Researcher: The target is acireductone dioxygenase from Salinicola.

Target sequence: MSFLHVYHEADGDQPLLSTHDAYRIALEMSSIEIYFDRRELTELPVGIDTQQLMVLNNETAIDIQRLSGRQYCDLRGMSPQYPGLELRRELLCTESSNDEETWHLFLRGQAIFYFHLNYRVYVVGCDRGDLISVPAGLPHWLDIGPEPDFLLLALSNTRSPNLIATASDIALRFPRFERLVDNVAA

Starting minibinder: MKSKEEVLEIIDDYEGDLIELFDYLLEDAGIGELLSNVGFNINSKSKPKVSASKLKAAFSKAVKRFSKEKVKKNLKELVIAAFELNNQ

Modeller: Every structure and outcome here is computed, with no affinity measured.

Researcher: What do Lys54Gln, Lys61Thr and Arg65Asn do to the binder's fourth helix?

Modeller: The variant scores far below the starting design. Gln54 keeps the hydrogen bond to target Ser96, but Thr61 loses lysine's reach to target Cys93 and Leu172. Short, neutral Asn65 cannot replace arginine's salt bridge to target Glu90. Backbone bonds to target Gly77 and Pro161 also vanish, so the damage may have several sources.

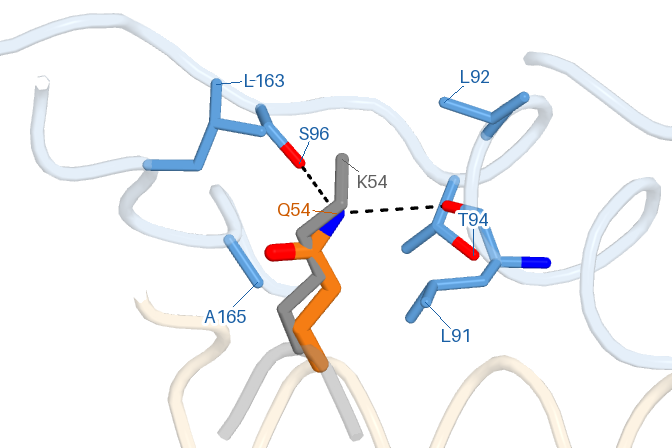
Lys54Gln near target Leu91, Thr94 and Ser96, with the old side chain gray, the new one orange and target residues blue. Here and below, any dashes link polar atoms that lie close in one sampled model; the discussion ignores those that don't recur across predictions.

Researcher: What about Ile42Leu in a loop, with Lys70Pro and Leu75Asp in the fifth helix?

Modeller: They are predicted to be severely damaging, leaving no reliable docking. Originally, Ile42 rests against target Gly77 and Leu151, and Lys70 against target Glu86. Proline and a charge replacing leucine could both unsettle the helix.

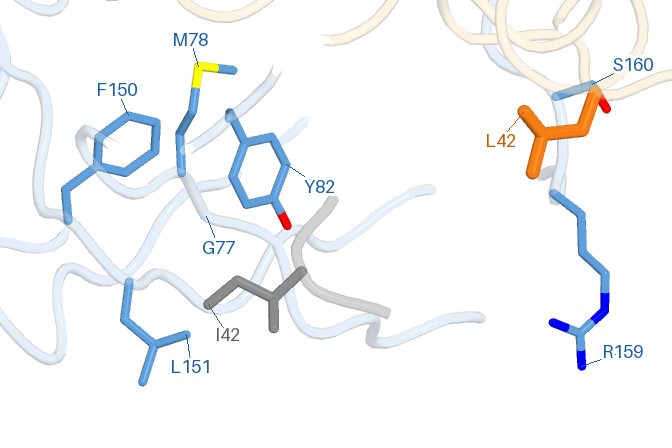
Ile42Leu overlaid on the earlier pose, near target Gly77 and Leu151.

Researcher: And Glu77Asp with Leu78Tyr, in that same helix?

Modeller: This pair underperforms badly in silico. Glu77 had bonded to the backbone of target Gly84, while Leu78 lay against target Gly84, Leu87 and Arg88. A shorter acid and a bulkier ring might not fit this arrangement, but the variant's placement is too uncertain to tell.

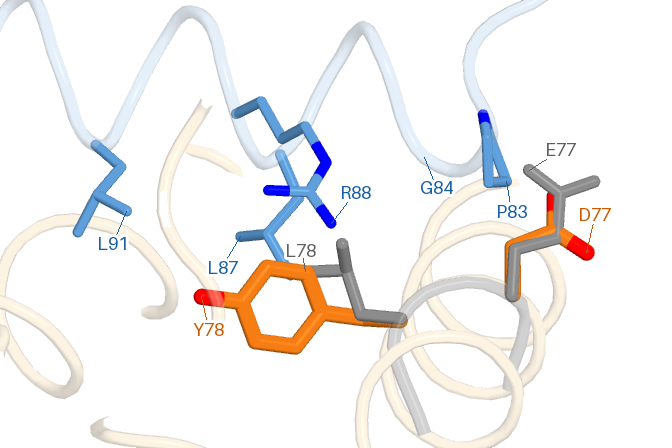
Leu78Tyr and Glu77Asp near target Pro83, Gly84, Leu87 and Arg88.

Researcher: How does Lys47Tyr, in the second strand, fare with Arg65Met and Glu77Asp?

Modeller: It falls far below the running best, still the starting design. Met65 touches target Glu90 but has no charge to pair with it. Tyr47 loses the backbone bond to target Ser160, and Asp77 the bond to target Gly84. These polar losses plausibly add up.

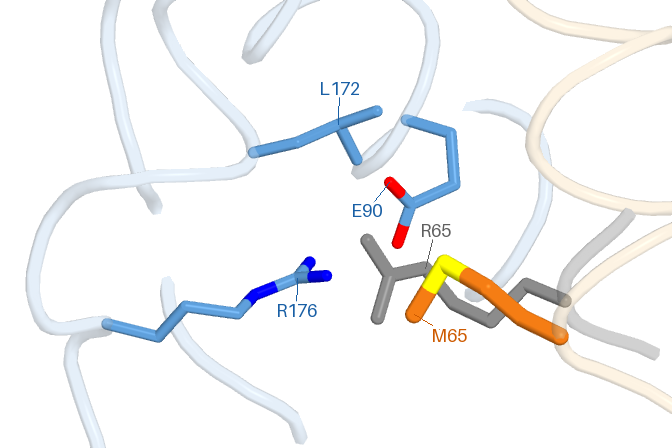
Arg65Met near target Glu90, Leu172 and Arg176.

Researcher: What happens with Pro48Arg, also in that strand, plus Arg65Tyr and Glu77Phe?

Modeller: The predicted damage is large, and no dependable pose emerges. Pro48 had leaned on target Arg76, where another arginine might be repelled. The aromatic swaps also remove the charged groups that engaged target Glu90 and Gly84.

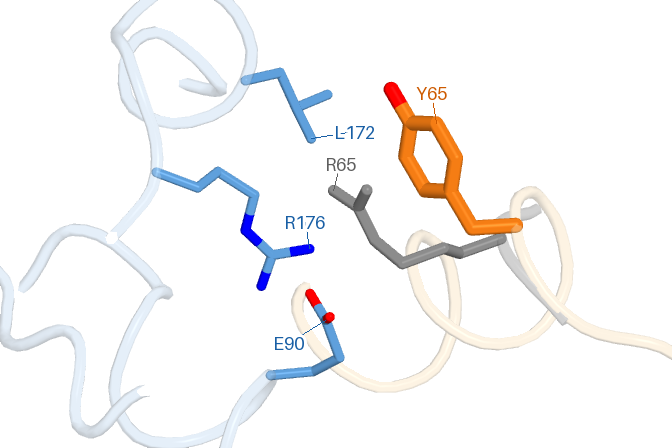
Arg65Tyr overlaid on the earlier pose, near target Glu90 and Arg176.

Researcher: Suppose the swaps are Ile42Leu and Phe66Tyr, both in loops?

Modeller: That design outperforms the start in silico and becomes the running best. Leu42 keeps isoleucine's contacts, adds packing on target Leu75 and Arg76, and forms a backbone bond with that leucine. Tyr66 stays against target Glu86, and its hydroxyl allows a hydrogen bond to target Glu90. Either could help. Ile42Leu's earlier setback therefore probably came from the accompanying swaps.

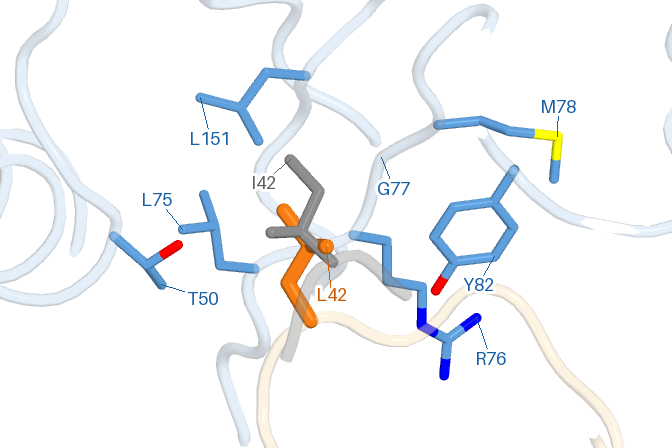
Ile42Leu near target Leu75, Arg76, Gly77 and Leu151.

Researcher: From there, what about Leu42Asn, with Leu55Ala and Lys61Gly in the fourth helix?

Modeller: They are predicted to be tolerated, scoring about level, so the running best stands. Asn42 trades leucine's contacts for hydrogen bonds with target Tyr82. Leu55 was only grazing target Leu91, so alanine sacrifices little. Gly61 loses the bonds to target Cys93 and Thr94, suggesting Lys61 is dispensable here.

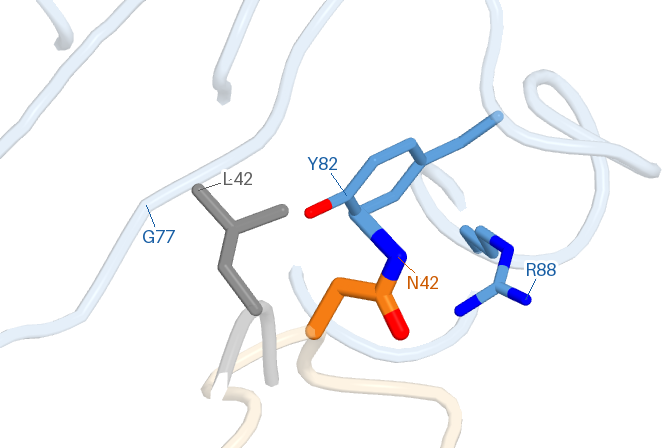
Leu42Asn near target Gly77 and Tyr82, with the old binder overlaid on the new pose.

Researcher: And Phe40Tyr in the loop, together with Pro48Ile and Lys54Ser?

Modeller: There is little change in silico, and none is carried forward. Tyr40 keeps most of phenylalanine's packing, including target Met78, Leu92 and Phe150, but loses the backbone bond to target Gly77. Ile48 gains contact with target Arg76 and Leu163, while little Ser54 gives up the bond to target Ser96. Gains and losses may cancel.

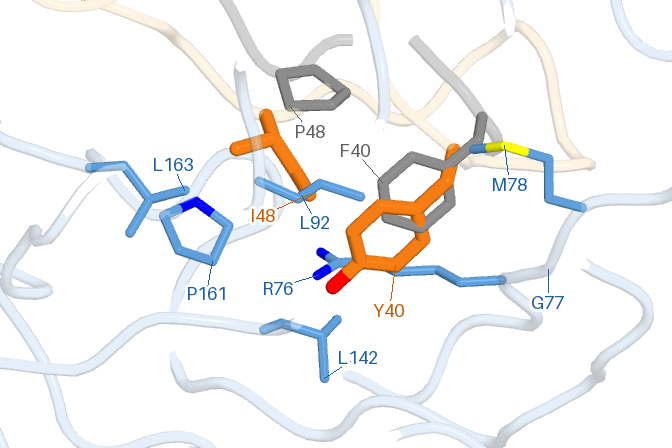
Phe40Tyr and Pro48Ile near target Arg76, Met78, Leu92 and Leu163.

Researcher: What do Asn37Asp and Val38Phe in the first strand do, alongside nearby Asn41Glu?

Modeller: Together they are predicted to be advantageous, giving a new running best. Valine hardly reached the target, whereas Phe38 covers target Met78 and Leu92, nonpolar side chains suited to a ring, and forms a backbone bond with target Gly77. Asp37's backbone bonds to target Arg88, and Glu41 bonds to target Thr50. All engage more than their predecessors, so credit cannot be separated.

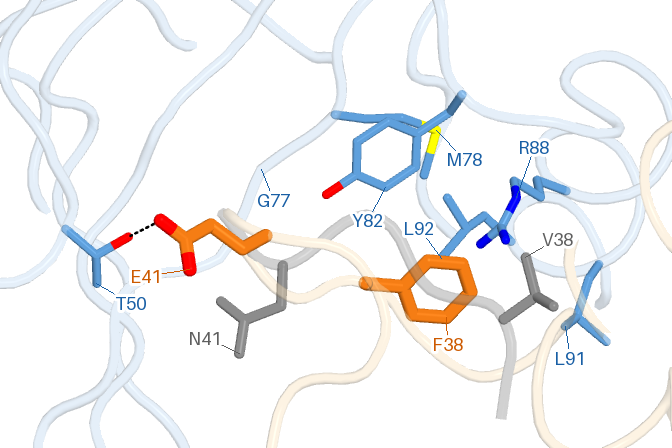
Val38Phe and Asn41Glu near target Thr50, Met78 and Leu92, with the old binder overlaid on the new pose.

Researcher: How about Tyr66His with Glu77Ser?

Modeller: The pair scores well below the running best. His66 still bonds to target Glu90, but the smaller ring loses its packing there and on target Glu86. Ser77 drops the bond to target Gly84, and binder Leu35 leaves target Leu87 and Arg88. The shorter side chains may support this region less well.

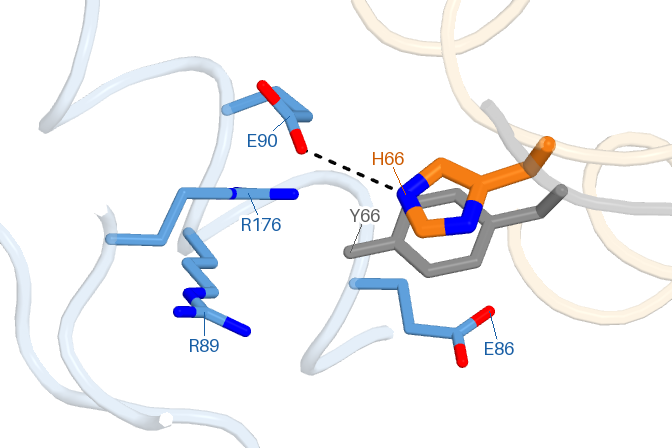
Tyr66His near target Glu86 and Glu90.

Researcher: What comes of Leu42Trp plus Asn74Val, in the fifth helix?

Modeller: They underperform heavily in silico, and the binder shifts. Trp42 moves from leucine's spot by target Tyr82 and Pro83 toward target Leu92 and Phe150. Asn74 had hydrogen-bonded to the target backbone from Leu85 to Leu87, and to the Glu86 side chain. Valine has no amide to do that, a likely cost, though tryptophan's bulk may contribute.

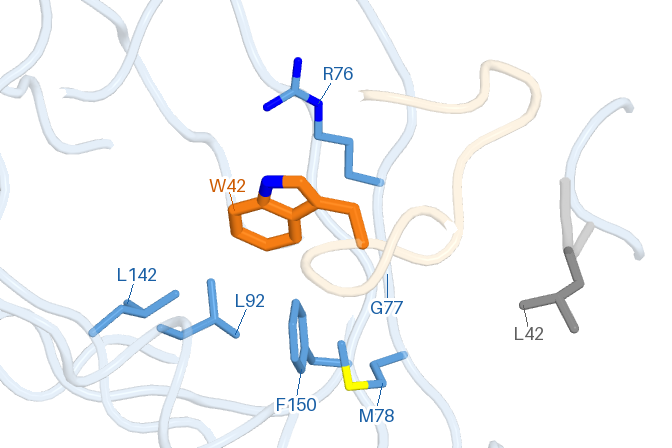
Leu42Trp near target Arg76, Leu92 and Phe150, with the old binder overlaid on the new pose.

Researcher: And Leu35Tyr in the third helix, with Lys49Leu in the second strand?

Modeller: A large drop is predicted. Leu35 had nestled against target Leu87 and Arg88, and Lys49 had paired its backbone with target Pro161 and Leu163. Neither replacement keeps a lasting contact. Leucine offers the same backbone groups, so that loss probably reflects altered positioning.

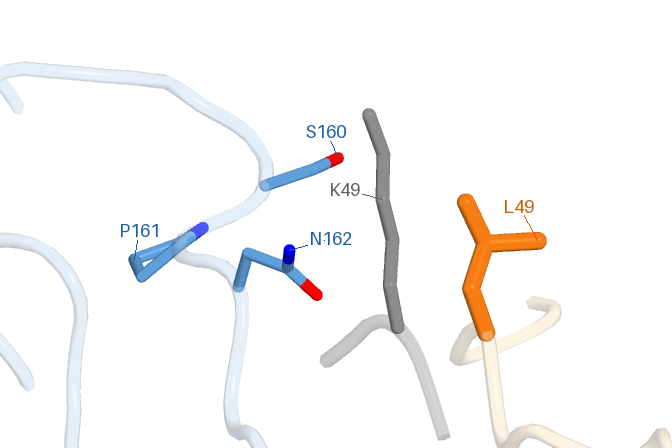
Lys49Leu near target Ser160, Pro161 and Asn162.

Researcher: What if Pro48Ile, Glu77Asp and Leu78Tyr go in together?

Modeller: This combination scores above the running best and replaces it. Leu78 had been lying against target Pro83 and Gly84, whereas the larger Tyr78 spans target Leu87, Arg88 and Leu91. Asp77 preserves the bond to target Gly84, and Ile48 keeps proline's contact with target Leu163. Binder Phe38 also gains packing on target Arg88 and Leu91. The swaps at 77 and 78 did poorly in the starting design, so their value appears to depend on the other changes.

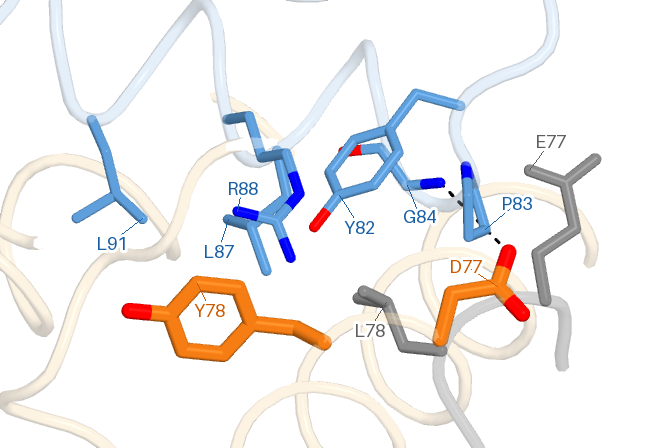
Leu78Tyr and Glu77Asp near target Gly84, Leu87, Arg88 and Leu91.

Researcher: How do Phe38Arg and Lys61Leu compare with that?

Modeller: They are predicted to be strongly damaging. Arg38 abandons the ring's packing on target Met78, Arg88 and Leu92, and only brushes target Leu91. Leu61 exchanges hydrogen bonds for packing around target Cys93 and Thr94. Since glycine was tolerated at 61, putting a charge at the largely nonpolar site of 38 is the likelier cause.

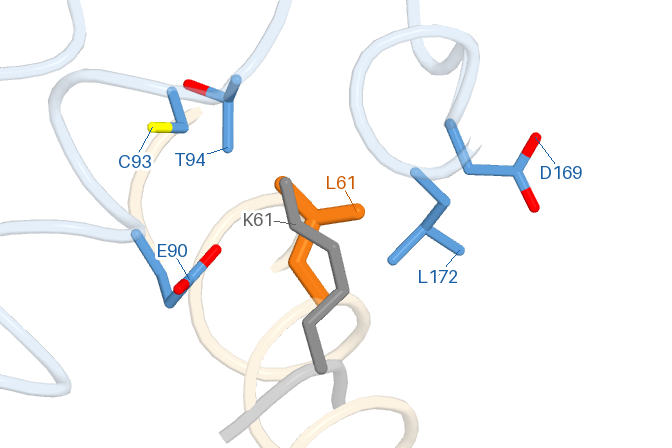
Lys61Leu near target Cys93, Thr94 and Leu172.

Researcher: What about Leu42Ala, with Ala62Thr and Leu75Lys in the fourth and fifth helices?

Modeller: The result is far below the running best, with no trustworthy placement. Alanine may lose leucine's packing on target Gly77 and Leu151, although asparagine was tolerated there. Binder Ala62 and Leu75 scarcely met the target, so the added bulk and charge might instead disturb the binder's fold.

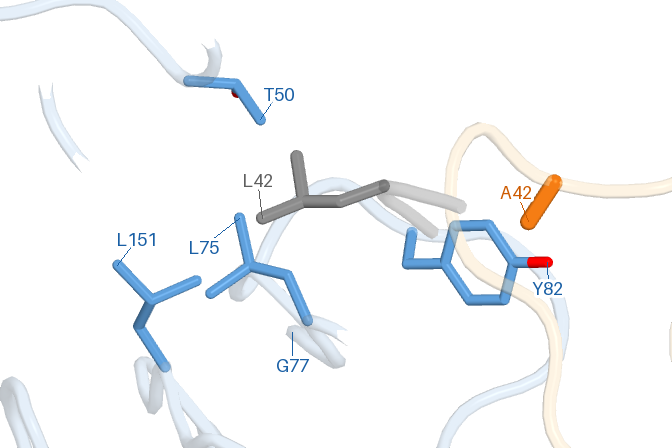
Leu42Ala overlaid on the earlier pose, near target Gly77 and Leu151.

Researcher: And Phe38Tyr with Val50Ala, in the loop after the second strand?

Modeller: That variant underperforms by a wide margin in silico. Tyr38 loses target Met78 and only skims target Arg88, Leu91 and Leu92, perhaps because its hydroxyl fits this patch poorly. Val50 had little target contact, but binder Lys47 and Lys49 nearby lose backbone bonds, so Ala50 may matter too.

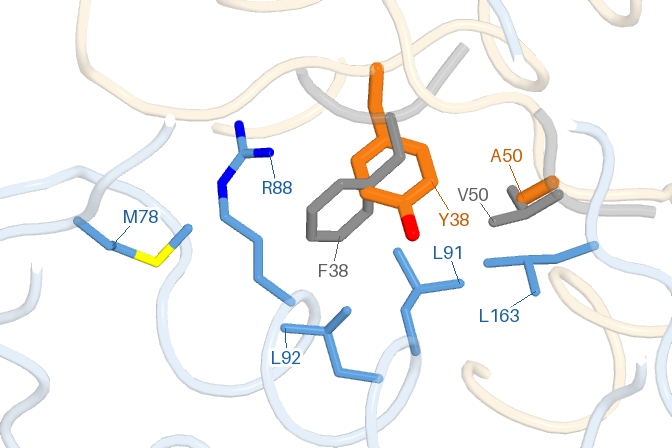
Phe38Tyr and Val50Ala near target Met78, Leu91, Leu92 and Leu163.

Researcher: Which design comes out best overall?

Modeller: The one carrying Asn37Asp, Val38Phe, Asn41Glu, Ile42Leu, Pro48Ile, Phe66Tyr, Glu77Asp and Leu78Tyr. It scores far above the start, with a confidently predicted interface.

Final sequence: MKSKEEVLEIIDDYEGDLIELFDYLLEDAGIGELLSDFGFELNSKSKIKVSASKLKAAFSKAVKRYSKEKVKKNLKDYVIAAFELNNQ

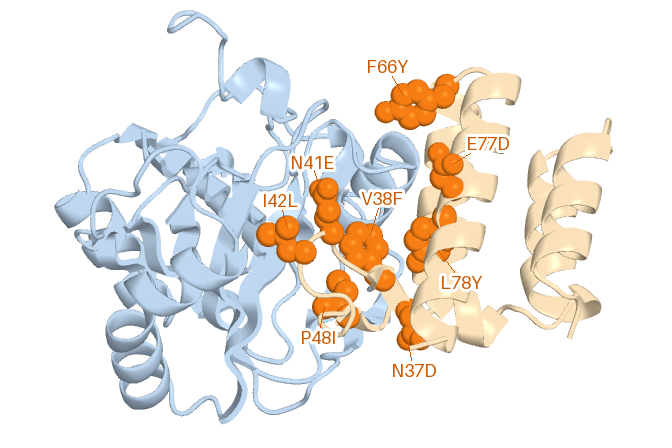
The final complex, with the target pale blue, the binder pale orange and side chains that differ from the start as orange spheres.

Researcher: What does this target want from a binder?

Modeller: The predictions favor aromatic packing from binder Phe38, Phe40 and Tyr78 across target Met78, Leu87, Arg88, Leu91, Leu92 and Phe150, with Leu42 and Ile48 against target Leu151 and Leu163. Binder positions 41, 49 and 51 supply backbone pairing with target Gly77, Pro161 and Leu163.

Around target Gly84 to Glu90, they favor an amide at binder position 74, an acid at 77, arginine at 65 and tyrosine at 66. Positions 54, 55 and 61 accept smaller residues in some combinations.

They disfavor a charge or hydroxyl at 38, removing the polar groups at 65 or 74, and putting charges at 75 or proline at 70. Because every trial combines swaps, these preferences remain inferences.